Engineer: The surface this antibody Fv covers on its target, a PadR family transcriptional regulator from Alphaproteobacteria, takes in an extended stretch near the N-terminus and a helix near the C-terminus.

The target sequence is: MKRPVRITHSLVSLLDALSGAPAQWWHGYDLSKETGLKAGTLYPLLSRLESMGLLEARWSAPQANGRPPRHLYRLTSDGRVFVRDLIATSGAVRAT

The starting design is: VH: EVQLVQSGPEVKKPGASIKVSCRASGYTFTDYYMTWVRQAPGQGLEWMGWIFPKYLLVNSAQKFQGRVTMTTDTSTSTAYMEVRSLRSDDTAVYYCARLPTPRHPGDTTDYWGQGTLVTVSS VL: DIVMTQSPLSLPVTLGQPASISCRSSRGLQNKYGDIYLNWFQQRPGQSPRRLIHNVSNRDSGVPDRFSGSGSRTDFTLKISRVEAEDVGVYYCMQSSFSPHTFGQGTKVEIK

Backbone model:
């Protein structure tokens, strides 16, 4: 049986950033800059949101300089509804 | 009709644990948050937290995070709240409640269980 | 945690007269979107609580219009324009703008 996952300040910060531009596809490093979350916190949260169906991910186009493509992230319609509910039920969540 | 029916009153000794059940009916259990609130005798209300069954997501007060576990059983539409290492100051009526959220616009009706009295005494 | 302080804690009222309950938060409740999630609950004797007001001033479904909420930042008020016998009970303000959600200590309304 899967364990419930606790709402954290990091999760709320990430969802807040994504909802501010819901049509935009974000690179992970832009989300890191916008939220202040480090990669070790950010990418597990992105992966979890995608597995919950709240976030969708796509690969960027390959870069001409030979660098590998990067994941782009955006809230799903379910994700947008969830963020609205979370703001109404919690607003900001204190990290514990 | 929406109904929340809680398990019956219990008397516990300090150090024991209690698991209060809240059986929901009349709505789609996984579409709504379930909130837990307690009230010590003659005292005010204290928010404990909520669980959202659809995503198995919880938000709870820090004071409870080491001792309280919120779970659900979607096959029976039942929410559970467990308090471990009970102390005498955990004596309270424990409520489950379905509080409105913007997910369901236009519906601002809250629904509450009848409350479960848990008495912790030696 | 945000402390919610209610005044008065006991409020004897005369039927048909207005009643007013004050609630003060230890910090501003407005979030970065400009929303204030300040709620009012009623608990009649021997009953489970019931929400009356959400988001400062919005009445929940089925709540009589004699109940009204107002306020901003840290100072909030619940008013009952004409108290009826069924309004006896304890009233709580509660903020849900920030975790943990916190209640005021309650105001007991009773008929003189």
């Amino acid at each position: 049986m899967k364990r419930p996952v606790r709402i954290t300040h990091s999760l709320v910060s990430l969802l807040d950033a994504l909802s501010g531009a819901p049509a935009q596809w974000w690179h992970g490093y832009d989300l890191s800059k916008e939220t202040g979350l480090k990669a070790g916190t950010l990418y597990p949260l992105l992966s979890r949101l995608e597995s919950m169906g709240l976030l969708e991910a796509r690969w960027s186009a390959p870069q001409a300089n030979g660098r590998p493509p990067r994941h782009l992230y955006r809230l799903t319609s379910d994700g947008r509804v969830f963020v609205r509910d979370l703001i109404a039920t919690s607003g900001a969540v204190r990290a514990t | 009709e929406v109904q929340l029916v809680q398990s019956g009153p219990e008397v516990k000794k300090p150090g024991a644990s209690i698991k209060v059940s809240c059986r929901a009916s009349g709505y789609t259990f996984t579409d709504y948050y379930m909130t837990w609130v307690r009230q010590a005798p003659g005292q005010g209300l204290e928010w404990m937290g909520w669980i959202f069954p659809k995503y198995l997501l919880v938000n709870s007060a820090q004071k409870f995070q080491g001792r309280v576990t919120m779970t659900t059983d979607t096959s029976t539409s039942t929410a559970y709240m467990e308090v471990r290492s009970l102390r005498s100051d955990d004596t309270a009526v424990y409520y489950c409640a379905r509080l409105p959220t913007p997910r369901h616009p236009g519906d601002t009706t809250d629904y509450w269980g009848q409350g479960t009295l848990v008495t912790v005494s030696s | 945690d945000i402390v919610m302080t209610q005044s008065p804690l006991s409020l004897p009222v005369t039927l048909g007269q207005p009643a007013s309950i004050s609630c003060r938060s230890s910090r501003g409740l407005q979030n970065k979107y400009g929303d204030i999630y300040l709620n009012w609950f009623q608990q009649r004797p021997g009953q489970s609580p019931r929400r009356l007001i959400h988001n400062v001033s919005n009445r929940d479904s089925g709540v009589p219009d004699r109940f009204s909420g107002s306020g901003s930042r840290t100072d909030f008020t619940l008013k009952i324009s004409r108290v009826e016998a069924e309004d006896v009970g304890v009233y709580y303000c509660m903020q849900s703008s920030f975790s943990p959600h916190t209640f005021g200590q309650g105001t007991k309304v009773e008929i003189k």

Analyst: Every structure and binding outcome here is a computer prediction, with no measurement behind it. Binder residues carry HC or LC, for heavy or light chain, and unmarked residues are the target's. Numbering is sequential along each chain. Each variant builds on the best design so far, and only improvements carry forward.

Engineer: HC Leu57 sits among the target's Val5, Ile7, Met52 and Phe82. Does HC Leu57Asp help or hurt?

Analyst: It is predicted to hurt badly. The variant cannot be placed on the target with confidence, probably because burying a charge among nonpolar side chains is costly.

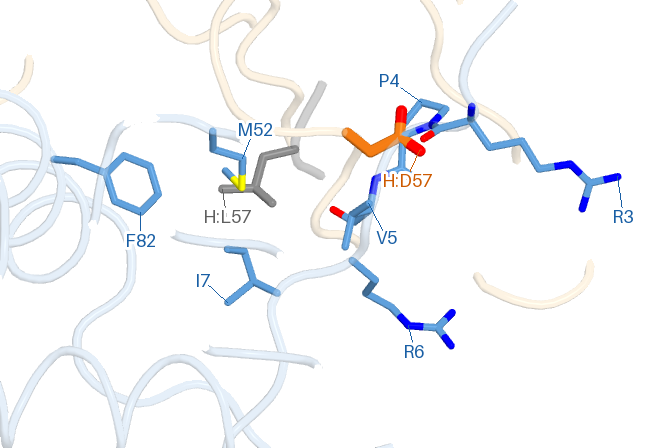
HC Leu57Asp is overlaid on the earlier pose near Val5, Ile7, Met52 and Phe82, with the old side chain gray, the new one orange and target residues blue. Throughout, dashed lines are the polar contacts of just the one model drawn; the discussion ignores those that don't recur across predictions.

Engineer: HC Tyr55 rests against Met52, Leu54 and Phe82, while LC Ser99 grazes Ser90 and Ala92. How do you rate HC Tyr55Gln/LC Ser99Thr for affinity?

Analyst: Negative, by prediction. HC Gln55 keeps only Met52, and LC Thr99 hydrogen-bonds to the Ser90 backbone. Lost aromatic packing is a plausible cause, though the mutations are not separated.

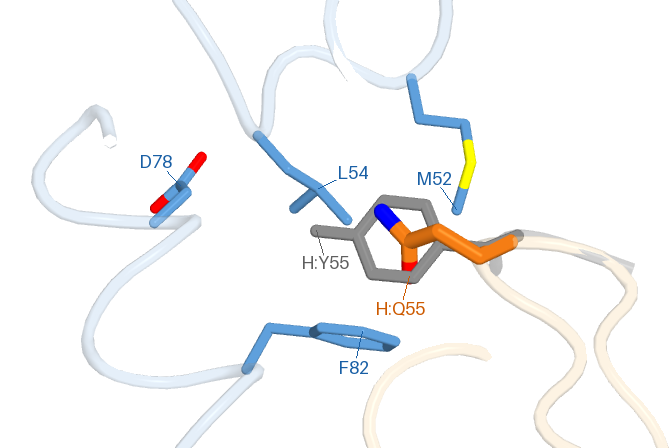
HC Tyr55Gln is shown with Met52, Leu54, Asp78 and Phe82.

Engineer: HC Phe52 leans on Phe82. Is the effect of HC Phe52Met positive, negative or null?

Analyst: About null, as modelled. Methionine finds no lasting contact, and HC Arg103 loses its packing against Asp85, so those contacts seem to contribute little.

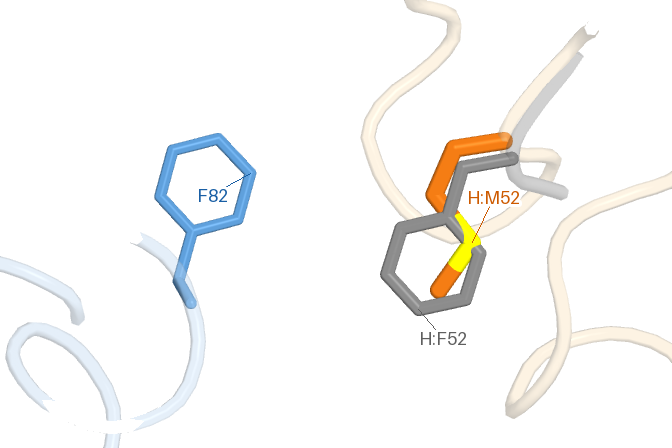
HC Phe52Met is shown beside Phe82.

Engineer: HC Arg103 touches Val81 and holds Asp85 through a salt bridge and a backbone hydrogen bond. LC Lys32 pairs with Asp16. Does HC Arg103Lys/LC Lys32Val help or hurt?

Analyst: It hurts predicted binding. HC Lys103 keeps Val81 and the backbone bond, while LC Val32 merely brushes Arg94. Both salt bridges disappear, and either loss could explain the decline.

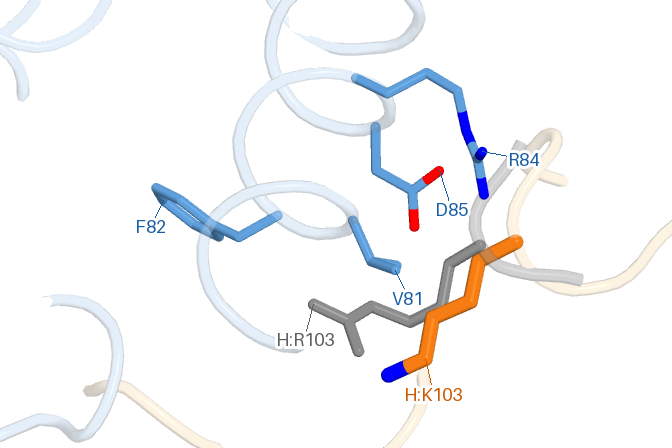
HC Arg103Lys is shown with Val81, Arg84 and Asp85.

Engineer: Back at HC Leu57, amid Val5, Ile7, Met52 and Phe82, how do you rate HC Leu57Ser?

Analyst: The prediction is negative. Serine reaches only Phe82, and HC Ile51 loses Pro4. A small polar side chain probably leaves this hydrophobic patch underfilled.

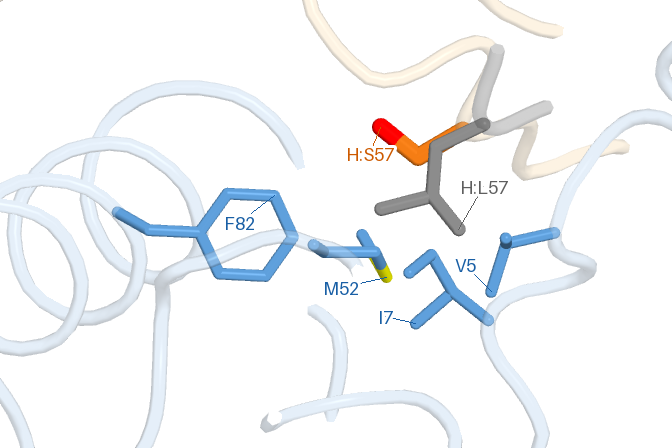
HC Leu57Ser is shown with Val5, Ile7, Met52 and Phe82.

Engineer: LC Ser97 shares a backbone hydrogen bond with Ala92. Is LC Ser97Ala positive, negative or null?

Analyst: Essentially null in the model. The bond goes and alanine just skims Gly91, suggesting that neither this bond nor the hydroxyl is essential.

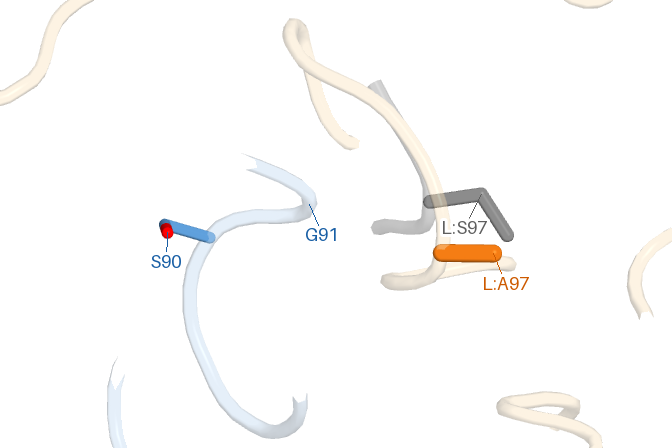
LC Ser97Ala is shown with Ser90 and Gly91.

Engineer: Does HC Phe52Tyr, adding a hydroxyl to the ring that meets Phe82, help or hurt?

Analyst: Neither, by prediction. The ring still meets Phe82. Nearby, HC Tyr55 gains a backbone hydrogen bond to Arg48 and HC Arg103 loses its own to Asp85, among shifts that may cancel.

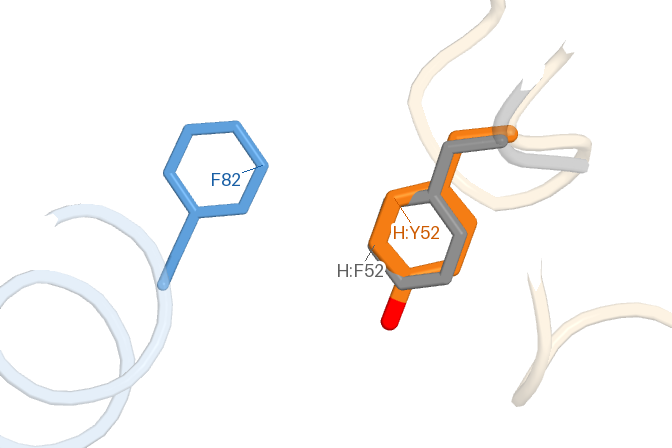
HC Phe52Tyr is shown beside Phe82.

Engineer: HC Val58 touches Pro4 and Arg6, and its backbone pairs with those of Val5 and Ile7. How do you rate HC Val58Phe?

Analyst: Positive for predicted affinity, making this the best design so far. Phenylalanine keeps those contacts and adds packing against Val5. Elsewhere, HC Lys54 gains a salt bridge to Asp78 and HC Ser60 a hydrogen bond to Arg6. The ring probably covers the extended stretch more fully.

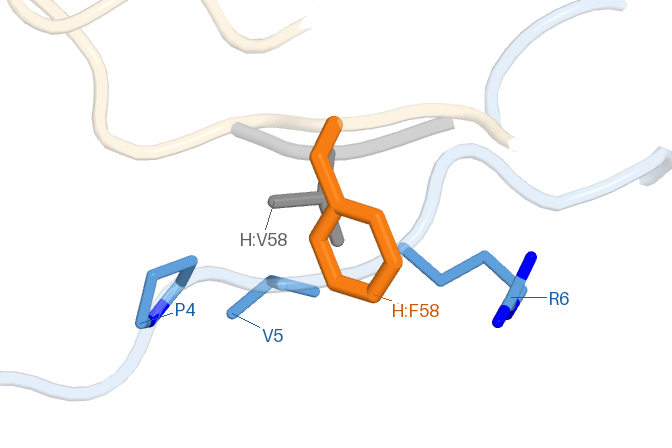
HC Val58Phe is shown with Pro4, Val5 and Arg6.

Engineer: HC Tyr55 lies on Met52, Leu54 and Phe82, while LC Tyr33 hydrogen-bonds to Asp16 and touches Ile87. Is HC Tyr55Arg/LC Tyr33Lys positive, negative or null?

Analyst: Strongly negative, as computed. Yet HC Arg55 keeps its neighbours and forms a salt bridge with Asp78, and LC Lys33 forms one with Asp16. HC Lys54 loses Asp78, and LC Lys33 misses Ile87. The contacts don't readily explain so large a drop, though stripping water from the new charges may cost more than pairing returns.

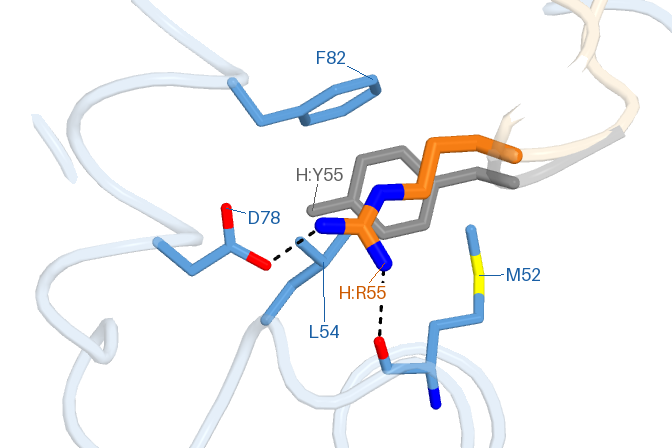
HC Tyr55Arg is shown with Met52, Leu54, Asp78 and Phe82.

Engineer: HC Pro102 sits against Asp85 and Ala88 on the helix. Does HC Pro102Tyr help or hurt?

Analyst: It is predicted to help, and it carries forward. Tyrosine lies along Arg84 and Asp85 and makes a backbone hydrogen bond to Asp85, while HC Arg103 gains a salt bridge with Asp78. Proline lacks a backbone NH, so supplying one may matter alongside the larger side chain.

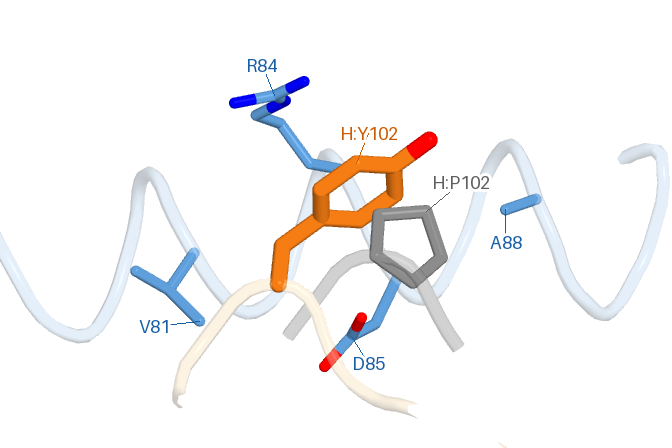
HC Pro102Tyr is shown with Arg84, Asp85 and Ala88.

Engineer: HC Leu57 now touches Leu11 as well as Val5, Ile7, Met52 and Phe82, and HC Tyr102 meets Arg84 and Asp85. How do you rate HC Leu57Arg/HC Tyr102Phe?

Analyst: Very negative, by prediction. HC Phe102 keeps the tyrosine's contacts, but HC Arg57 loses Leu11 and Phe82 and approaches the like-charged Arg48. That makes the arginine the likelier cause.

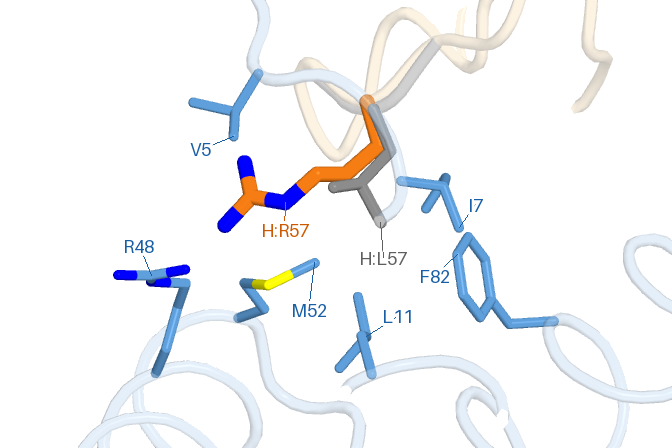
HC Leu57Arg is shown with Ile7, Leu11, Arg48, Met52 and Phe82.

Engineer: HC Phe52 now contacts Phe82 and Asp85. Is HC Phe52Pro positive, negative or null?

Analyst: Negative in the model. Proline keeps Phe82, but HC Leu57 loses Val5 and HC Ser60 loses its bond to Arg6. Since methionine is tolerated here, I suspect that proline's constrained backbone disturbs the loop.

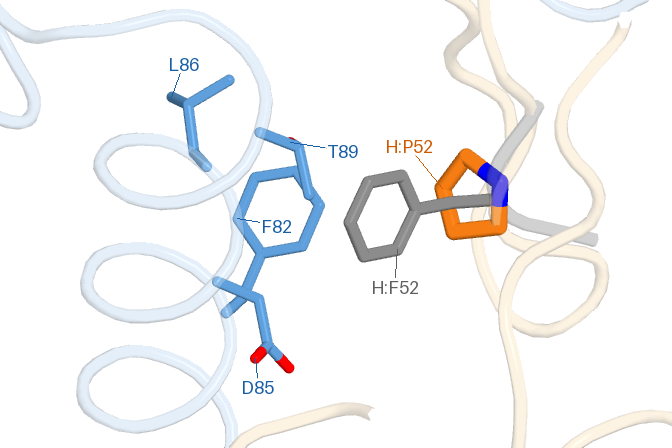
HC Phe52Pro is shown with Phe82, Asp85, Leu86 and Thr89.

Engineer: HC Trp50 contacts Ile7, Leu86 and Thr89 and hydrogen-bonds to the Thr89 backbone. LC Ser99 hardly reaches Ser90 and Arg94. Does HC Trp50Tyr/LC Ser99Ile help or hurt?

Analyst: It helps predicted binding, and both mutations join the best design so far. HC Tyr50 gives up Leu86 but hydrogen-bonds to Thr89 and Ser90, while LC Ile99 settles against Ser90. Either or both may improve the fit at the helix end.

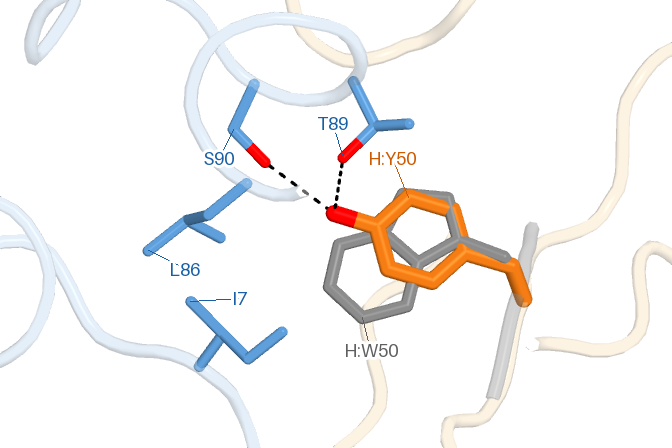
HC Trp50Tyr is shown with Ile7, Leu86, Thr89 and Ser90.

Engineer: HC Asn59 hydrogen-bonds to Arg6. How do you rate HC Asn59Trp?

Analyst: Negative for expected affinity. Tryptophan trades that bond for contact with Ile7, His9, Val12 and Ser90, while HC Tyr50 loses Ile7 and its bond to Ser90. The bulky ring seems to crowd out its neighbour.

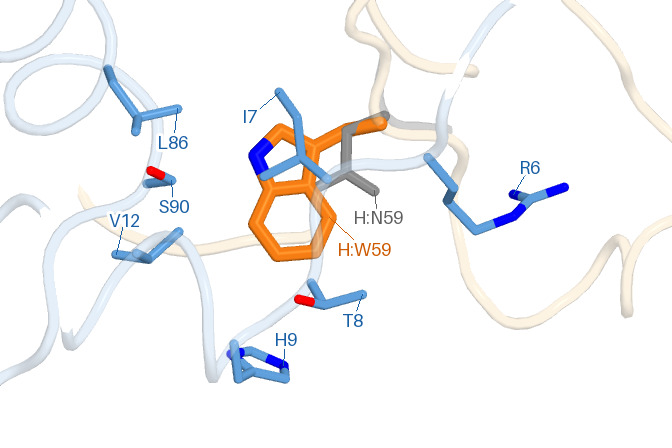
HC Asn59Trp is shown with Arg6, Ile7, His9, Val12 and Ser90.

Engineer: HC Tyr50 touches Ile7 and bonds to Thr89 and Ser90, and HC Tyr102 lies along Arg84 and Asp85. Is HC Tyr50Trp/HC Tyr102Leu positive, negative or null?

Analyst: Sharply negative, as modelled. HC Trp50 meets Ile7, Leu86 and Ser90 without the hydrogen bonds. HC Leu102 keeps Arg84 and the backbone bond but no longer packs against Asp85. Both losses could contribute, in unknown shares.

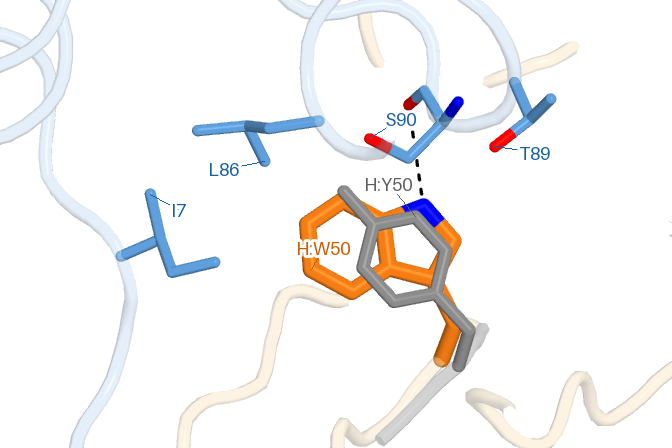
HC Tyr50Trp is shown with Ile7, Leu86, Thr89 and Ser90.

Engineer: LC His101 rests on Thr89 and hydrogen-bonds to its backbone. Does LC His101Asn help or hurt?

Analyst: Neither, in the prediction. Asparagine keeps the bond without the packing, so a smaller donor may suffice. HC Tyr50 loses its bond to Thr89, perhaps offset by a new backbone bond between LC Ser96 and Ser90.

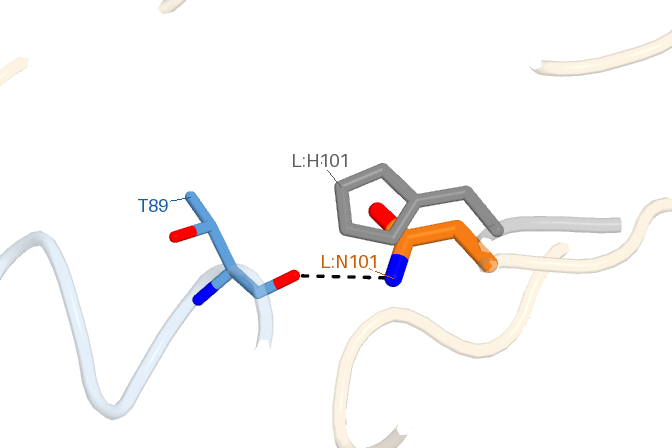
LC His101Asn is shown beside Thr89.

Engineer: How do you rate HC Tyr102Phe alone, where the tyrosine meets Arg84 and Asp85?

Analyst: About null for predicted affinity. The packing and backbone bond persist, so the hydroxyl looks dispensable. This also strengthens the case against HC Leu57Arg in the earlier pair.

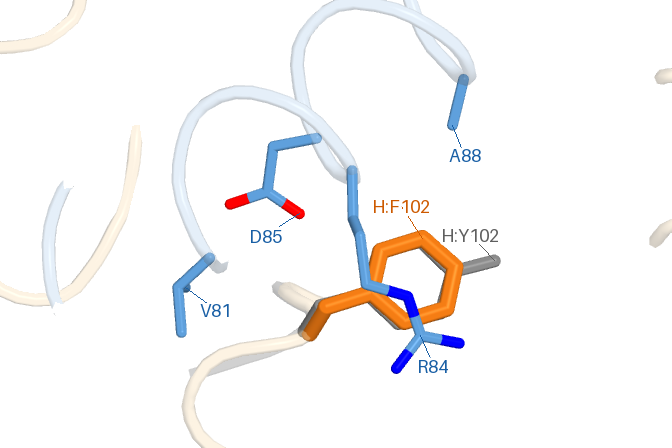
HC Tyr102Phe is shown with Val81, Arg84, Asp85 and Ala88.

Engineer: HC Leu56 touches Lys2 and Pro4 and pairs backbones with Val5, while HC Tyr102 still meets Arg84 and Asp85. Is HC Leu56Tyr/HC Tyr102Phe positive, negative or null?

Analyst: Close to null, as computed. Both positions keep their contacts, and HC Tyr56 adds Arg3. Extra contact with a probably mobile chain end may be worth little.

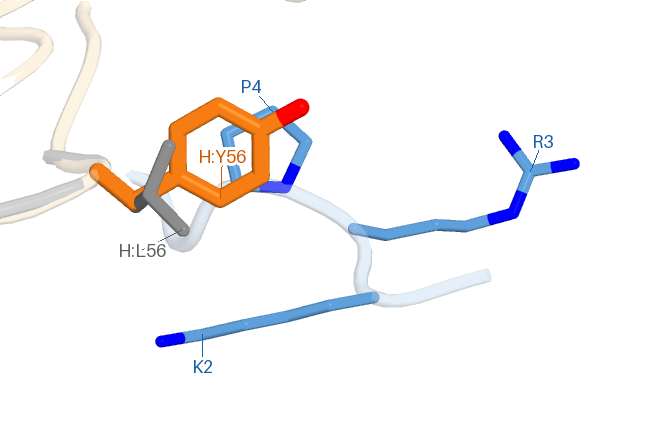
HC Leu56Tyr is shown with Lys2, Arg3 and Pro4.

Engineer: Which design is best overall?

Analyst: The one carrying HC Trp50Tyr/HC Val58Phe/HC Pro102Tyr/LC Ser99Ile. It is predicted to bind far better than the start, with a confidently modelled interface.

Its sequence is: VH: EVQLVQSGPEVKKPGASIKVSCRASGYTFTDYYMTWVRQAPGQGLEWMGYIFPKYLLFNSAQKFQGRVTMTTDTSTSTAYMEVRSLRSDDTAVYYCARLPTYRHPGDTTDYWGQGTLVTVSS VL: DIVMTQSPLSLPVTLGQPASISCRSSRGLQNKYGDIYLNWFQQRPGQSPRRLIHNVSNRDSGVPDRFSGSGSRTDFTLKISRVEAEDVGVYYCMQSSFIPHTFGQGTKVEIK

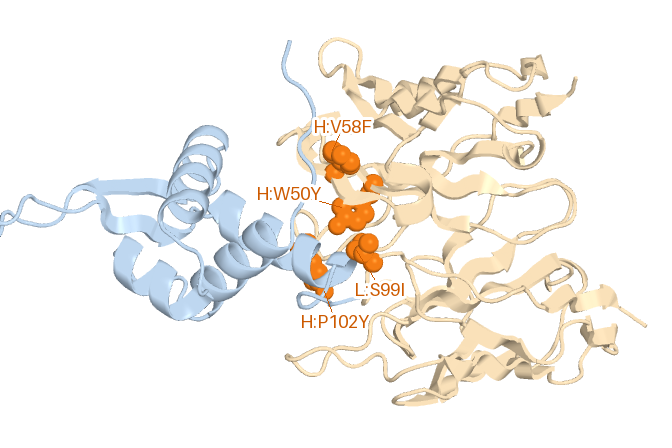
The whole final complex is shown with the target pale blue, the binder pale orange and the side chains that differ from the start as orange spheres.

Engineer: What does this target want from a binder?

Analyst: The predictions favor a heavy-chain CDR2 loop that pairs its backbone with Val5 and Ile7, with phenylalanine at HC 58 covering that stretch and leucine at HC 57 filling the hydrophobic patch. Along the helix, they favor an aromatic residue at HC 102, with its backbone bonded to Asp85. At the helix end, they favor tyrosine at HC 50 with isoleucine at LC 99, supported as a pair.

They tolerate methionine or tyrosine at HC 52, tyrosine at HC 56, alanine at LC 97 and asparagine at LC 101. Paired mutations suggest keeping the rings of HC Tyr55 and LC Tyr33 and the salt bridges of HC Arg103 and LC Lys32. The predictions argue against charged or small polar residues at HC 57, proline at HC 52 and tryptophan at HC 59, where added contacts come at a neighbour's expense.